The target is a cytochrome c from an Acidobacteriota bacterium, possibly a single domain of the protein. The site is a mostly helical surface where nonpolar residues such as A34, A40, L63 and V67 lie among threonines and charged side chains.

Target sequence: MTRSLAGWTVAIVVGTGTLAAAQKVVGPEEFDRAMKTIGAALEGVEEALGSASYVEAKTPLALARQVLASTRPEWETDGQRDAVRMNREAVAALDALDEALSATTVDVAAVAAVLGDVTRACDACHATYREGDPQTGYRIRSTVSSGTPK

Starting binder, a 91-residue minibinder: ESPFKKFLLEKFREMVKSVKKFVKKLLKKNPSKKAKKYEEFFEMAMDVLPLLFEARVEGDDEDEEELLRFMGRIWKVMKRFANFLQRKVSQ

Modelled complex:
């Protein structure tokens, strides 16, 4: 299998055989990959926190934060103002966690509190926009999904 | 499509290729069950970060300075991840 940068772009073009009302660079499949990447990164964070490896938690945390923040423009393009706000709040919670982990002496209670804030922020968006389960896979609810003419 | 955006995309793709080469070499030298888990995670990240960067470059009205800052943040994350992997597999 070639590892060139061009392969996936060609596959996407070949695979679109319908009147896709919006040919987004980040469609449902790409968004799912972003969410799975964030989930895997946060598992890495929690694993590091469980071992009291606070400095090592910051790398997967930075990845999760950057991937999550990078999905915000797609919500903005779709006009989903609540999703944009929830995205900003979740990113802010991740930044607060990174700040708590940056302390010279890490306050475990403060980290736990901010981790709770991260969980709540993620859950809030998921309660509105996500459906499915780990067994069958997650997706954006059809009632709020991007069905705009874009 | 501005020449600047084309330059950024090419530069970014070179950076991704360089990081991928470094990580592949690192994981070859340190085979383990733990290294395989990190490889899978790395591949997920290297699939999604370029996609999100390309989407921002293609569909934005942002000025060149903002695109450079965005690219810089992505690069910093990729470098930190590569260094993280080096520490984890060398232990």
């Amino acid at each position: 299998m070639t590892r060139s940068l061009a392969g996936w772009t060609v596959a996407i073009v070949v695979g679109t055989g319908t009147l896709a009302a919006a040919q987004k660079v980040v469609g449902p499949e790409e968004f799912d990959r972003a969410m799975k990447t964030i989930g895997a990164a946060l598992e890495g964070v929690e694993e590091a926190l469980g071992s009291a490896s606070y400095v090592e938690a910051k790398t997967p945390l930075a990845l999760a934060r950057q991937v999550l923040a990078s999905t915000r423009p797609e919500w903005e393009t779709d006009g989903q103002r609540d999703a944009v706000r929830m995205n900003r709040e979740a990113v802010a919670a991740l930044d607060a966690l990174d700040e708590a982990l940056s302390a010279t002496t890490v306050d475990v209670a403060a980290v736990a509190a901010v981790l709770g804030d991260v969980t709540r922020a993620c859950d809030a968006c998921h309660a509105t926009y996500r459906e499915g389960d780990p067994q069958t896979g997650y997706r954006i609810r059809s009632t709020v999904s991007s069905g705009t003419p874009k | 499509e501005s020449p600047f955006k084309k330059f950024l995309l090419e530069k970014f793709r070179e950076m991704v290729k360089s990081v991928k080469k470094f990580v592949k070499k690192l994981l070859k030298k340190n085979p383990s069950k733990k290294a395989k888990k990190y490889e899978e995670f790395f591949e997920m990240a290297m699939d999604v970060l370029p996609l999100l960067f390309e989407a921002r470059v293609e569909g934005d009205d942002e000025d060149e300075e903002e695109l450079l800052r965005f690219m810089g943040r992505i690069w910093k994350v990729m470098k930190r991840f590569a260094n993280f992997l080096q520490r984890k597999v060398s232990q």

All structures and outcomes here are computed, not measured, and real binding may differ. The binder meets the site with its second and third helices. Each step is compared with the parent, the best design up to that point.

## Step 1: A45L+F70Y

Binder A45, in helix 2, rests on target L63, and binder F70, in helix 3, on target S70. With A45L+F70Y, predicted binding is on par with the parent, and neither substitution is kept.

L45 still meets L63, and Y70 hydrogen-bonds to S70. Binder V48 trades target T37 for R33, while binder L52 loses target V67, so gains and losses may cancel.

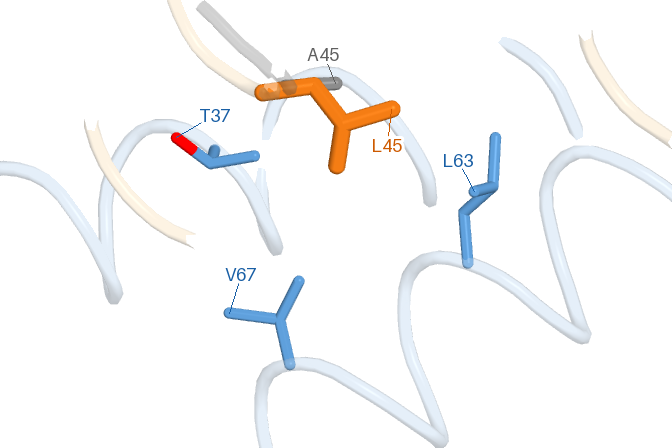
A45L near target T37, L63 and V67, with the old side chain gray, the new one orange and target residues blue. The close-ups each come from a single predicted structure, whose polar contacts are dashed; the text counts only contacts that most of the models share.

## Step 2: V77L

Binder V77, in helix 3, lies against target A62, L63 and Q66. Changing it to leucine is predicted to tighten the binder's grip, and V77L becomes the parent.

L77 has the same partners, but its longer side chain probably fills the space better, and leucine suits a helix more than valine does. Binder V48 gains target R33, binder F84 moves from target E56 to P60, and binder R87 replaces K88 in the salt bridge to E56.

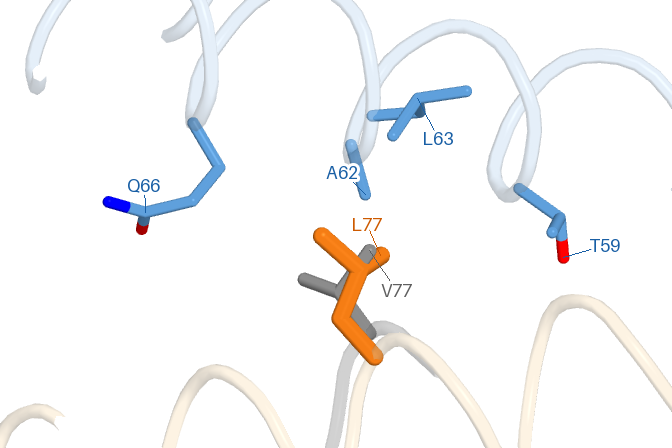
V77L with target T59, A62, L63 and Q66.

## Step 3: R73Y+R80T

In helix 3, binder R73 grazes target Q66, and binder R80 brushes target K58, T59 and A62. Bearing R73Y+R80T, the binder is expected to bind much less strongly, so the parent stays.

The variant has no reliable placement on the target. Such light contacts do not explain the loss, and the effects of the two substitutions cannot be separated.

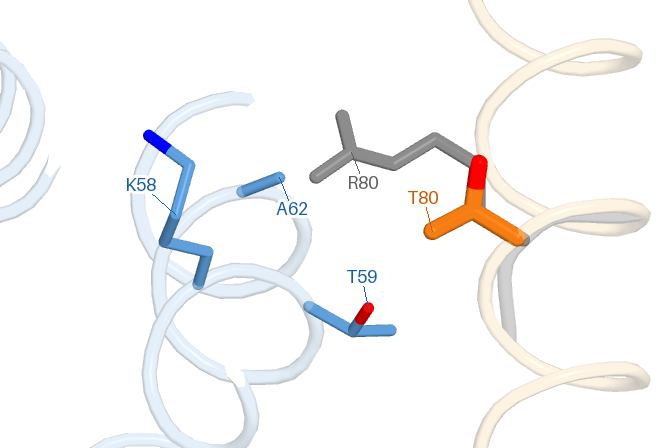
R80T, with the variant laid onto the parent's pose, beside target K58, T59 and A62.

## Step 4: V48L

Binder V48, in helix 2, sits against target R33, A34 and T37. The V48L variant is predicted to be far looser than the parent and is dropped.

No dependable binding arrangement emerges. Leucine is as nonpolar as valine but reaches farther, which suggests that this spot against the target helix has little spare room.

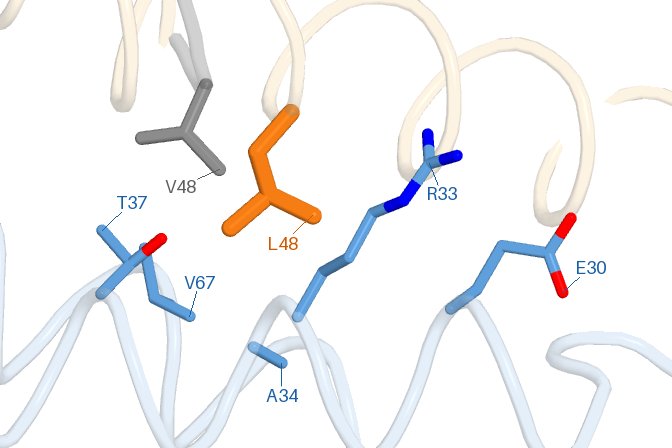
V48L with target E30, R33, A34, T37 and V67.

## Step 5: V48L+G59N

This step pairs the leucine at binder V48, beside target R33, A34 and T37, with a change at binder G59, a loop residue with no lasting target contact. The modelled grip is greatly loosened, and both substitutions are discarded.

The binder's position is again uncertain. V48L alone is enough to cause that, so little is learned about G59N except that it offers no rescue.

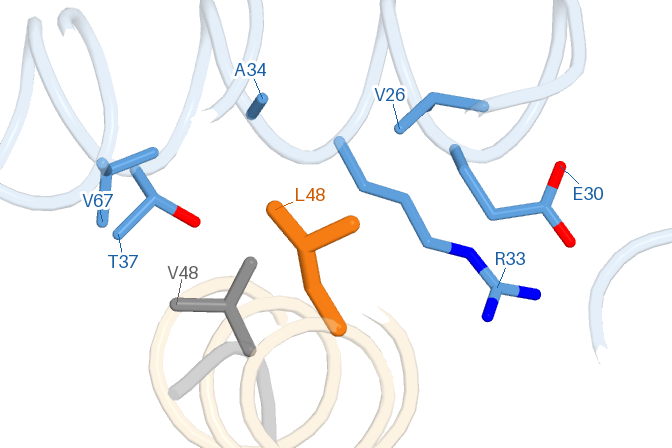
V48L with target V26, E30, R33, A34, T37 and V67.

## Step 6: L77M+R80A

Binder L77 presses on target A62, L63 and Q66, while binder R80 only skims target K58, T59 and A62. Carrying L77M+R80A, the binder is predicted to bind far more weakly, and the parent is unchanged.

No trustworthy complex results. Flexible methionine may fill the space less firmly than leucine, but neither substitution is tested alone.

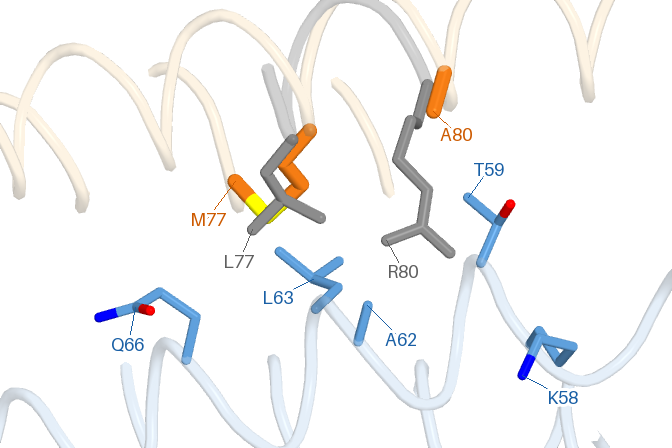
L77M+R80A, with the variant laid onto the parent's pose, beside target K58, T59, A62, L63 and Q66.

## Step 7: V48A+L51F

In helix 2, binder V48 touches target R33, A34 and T37, and binder L51 leans on target E30. V48A+L51F comes out much looser than the parent in the prediction and is set aside.

The variant finds no convincing position. Alanine could leave a gap, or phenylalanine could crowd E30, and either or both may be responsible.

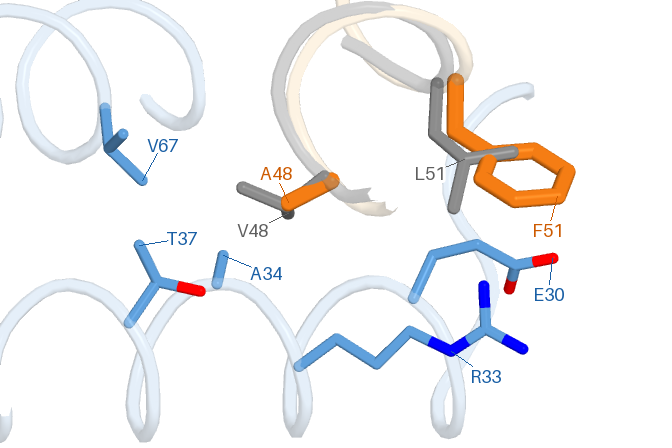
V48A+L51F, with the variant laid onto the parent's pose, beside target E30, R33, A34, T37 and V67.

## Step 8: R80S+F84Y

Binder R80 makes glancing contact with target K58, T59 and A62, and binder F84, a helical turn away, covers target T59 and P60. With R80S+F84Y, the computed grip tightens greatly, and this variant becomes the parent.

S80 lightly touches T59, and Y84 keeps the ring on T59 and P60. Serine may relieve crowding or repulsion near target K58, and the tyrosine hydroxyl may suit this polar edge. The contacts change too little to credit either one, and the earlier pairs containing R80T or R80A show that shortening this side chain guarantees nothing.

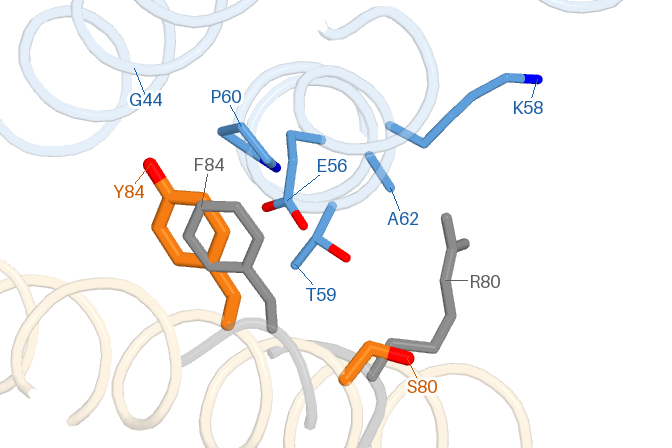
R80S+F84Y with target G44, E56, K58, T59, P60 and A62.

## Step 9: N30H

Binder N30 lies in a loop and has no persistent contact with the target. Bearing N30H, the binder is expected to bind with about the same strength, so the parent stays.

H30 also stays clear of the target, which probably explains the indifference.

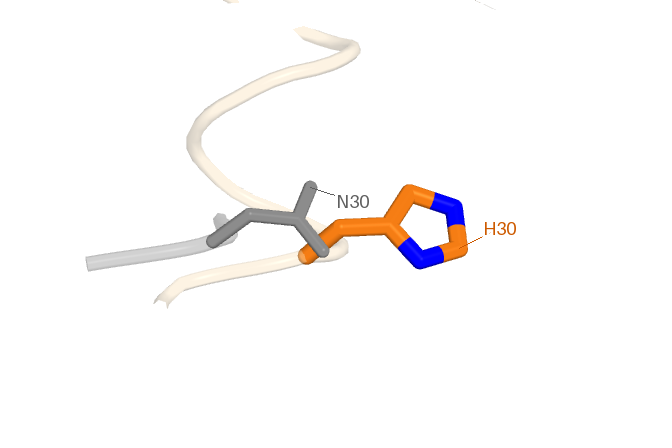
N30H, with no target residue close enough to be drawn.

## Step 10: R87K

Binder R87, late in helix 3, forms a salt bridge with target E56. R87K is predicted to be roughly level with the parent and is not adopted.

The shorter lysine keeps the charge but makes no stable target contact. This peripheral bridge seems to add little, perhaps because water competes for exposed charges.

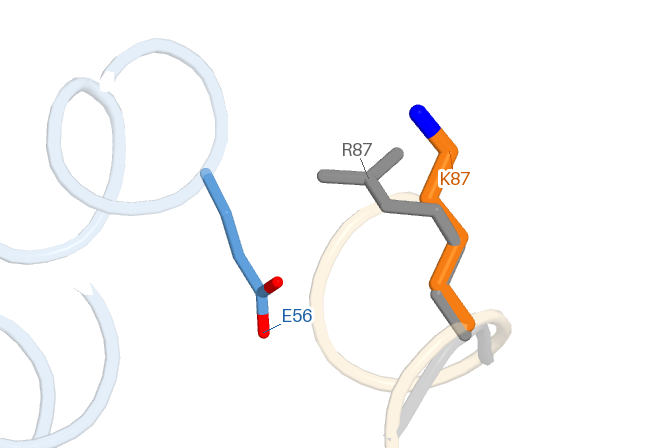
R87K with target E56.

## Step 11: F81Y

Binder F81, in helix 3, lies on target T59 and L63. Replacing it with tyrosine loosens the predicted grip sharply, and the substitution is rejected.

Y81 keeps T59 but loses L63. The added hydroxyl probably fits poorly in this nonpolar spot, where burying it would cost hydrogen bonds to water.

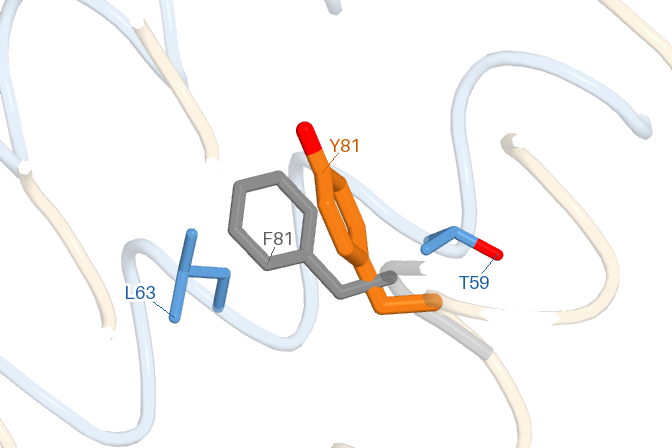
F81Y with target T59 and L63.

## Step 12: V48K

In the current parent, binder V48 nestles against target A34 and V67. With the V48K substitution, the binder is expected to bind much less strongly, and valine is retained.

The complex can no longer be placed with confidence. Lysine brings both length and charge between nonpolar partners, and its effect agrees with the tight space suggested by V48L.

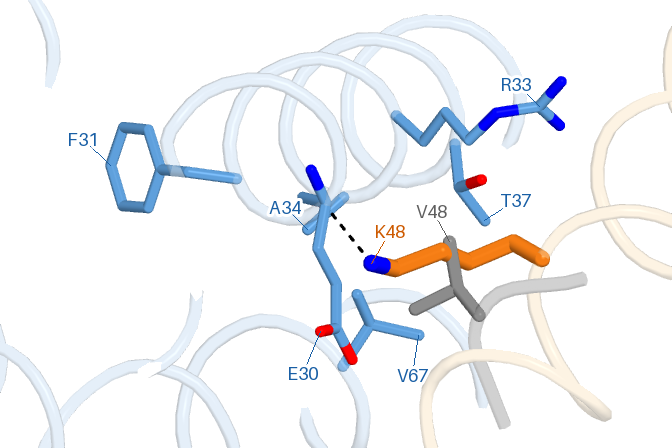
V48K with target E30, F31, R33, A34, T37 and V67.

## Step 13: F81L

The phenylalanine at binder position 81, against target T59 and L63, now changes to leucine. F81L is predicted to be tighter than the parent and takes its place.

L81 keeps both partners, and binder M44 gains target A40. A smaller, fully nonpolar side chain may let the helices settle closer, which also fits the loss seen with the larger, more polar tyrosine.

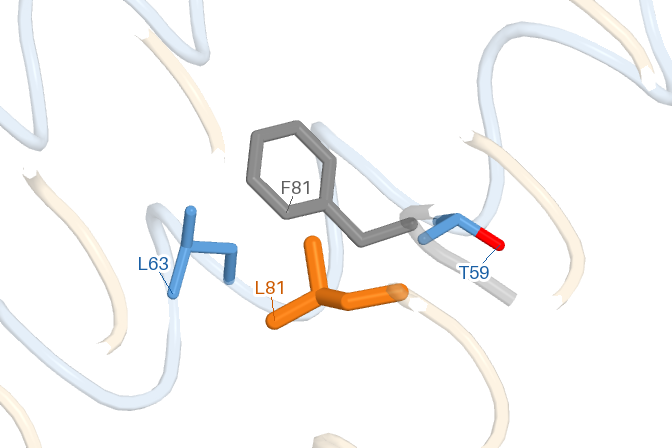
F81L with target T59 and L63.

## Step 14: M46A+I74L

Binder M46, in helix 2, has no regular target contact, and binder I74, in helix 3, rests on target Q66. M46A+I74L leaves the modelled grip about as it was and is not carried forward.

A46 remains out of contact, and L74 still meets Q66. Side chains of equal size apparently serve equally well at position 74.

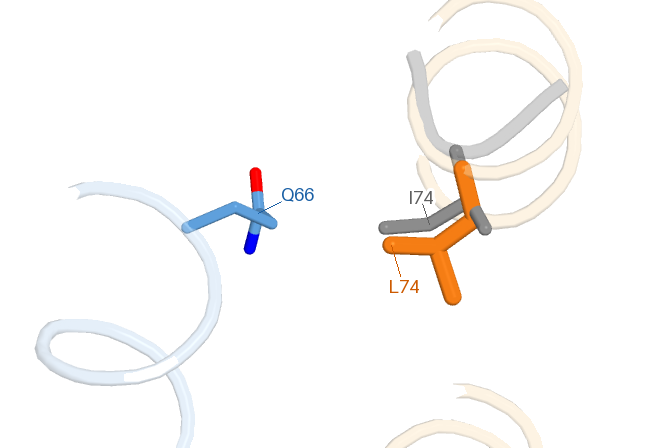
I74L with target Q66.

## Step 15: V16A+M44E

Binder V16, in helix 1, sits away from the interface, while binder M44, in helix 2, spans target K36, T37 and A40. Bearing V16A+M44E, the binder is predicted to bind far less strongly, so the parent stays.

A16 makes no lasting target contact, and E44 forms a salt bridge with target R33. The binder shifts, with its V48 leaving target A34 and its S80 losing a hydrogen bond that the parent makes to target T59. The new bridge probably cannot repay the lost packing, though V16A may also weaken the binder's fold.

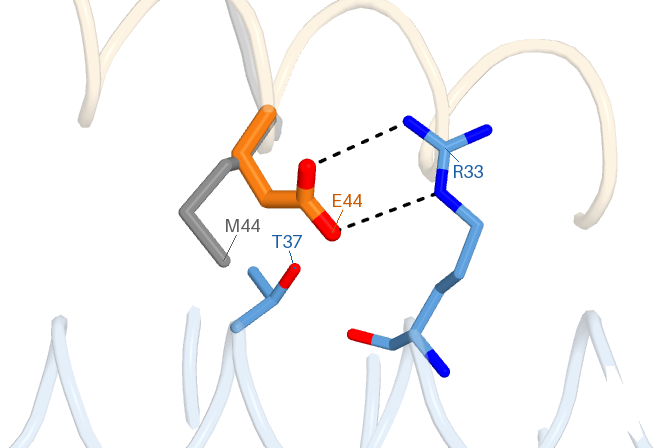
M44E, with the old binder laid onto the new pose, beside target R33 and T37.

## The resulting design

The best design carries V77L+R80S+F81L+F84Y, all in helix 3. It is predicted to bind far more strongly than the start, with a confidently modelled interface.

Final binder sequence: ESPFKKFLLEKFREMVKSVKKFVKKLLKKNPSKKAKKYEEFFEMAMDVLPLLFEARVEGDDEDEEELLRFMGRIWKLMKSLANYLQRKVSQ

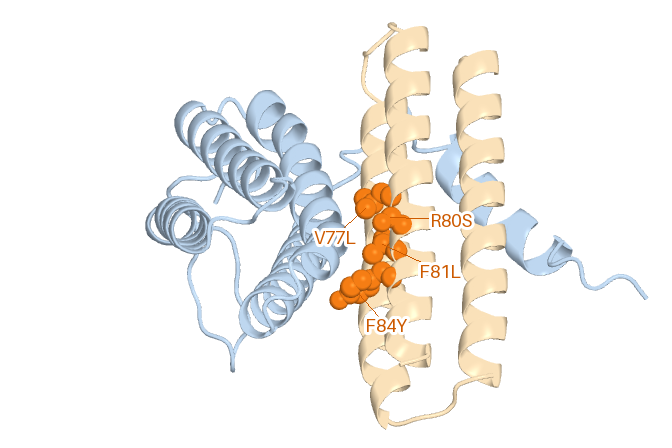
The whole final complex, with the target pale blue, the binder pale orange and the side chains that differ from the start as orange spheres.

The predictions favor closely fitted nonpolar side chains across the middle of the site. Binder F41, A45, L49, L77 and L81 gather around target L63, with leucine preferred to valine at 77 and to either aromatic tried at 81. Binder position 48 favors compact valine against target A34 and V67. Binder M44 covers target K36, T37 and A40, and binder L52 covers target V67 and S70.

Toward the edge, the favored binder pair is S80, hydrogen-bonded to target T59, and Y84, lying over target T59 and P60. Binder K37 pairs with target E47, binder D47 with target R33, and binder R87 and K88 with target E56, although the R87 bridge appears dispensable.

The predictions argue against extra length or charge at binder position 48, against tyrosine at 81 and, less certainly, against trading the packing of M44 for a salt bridge.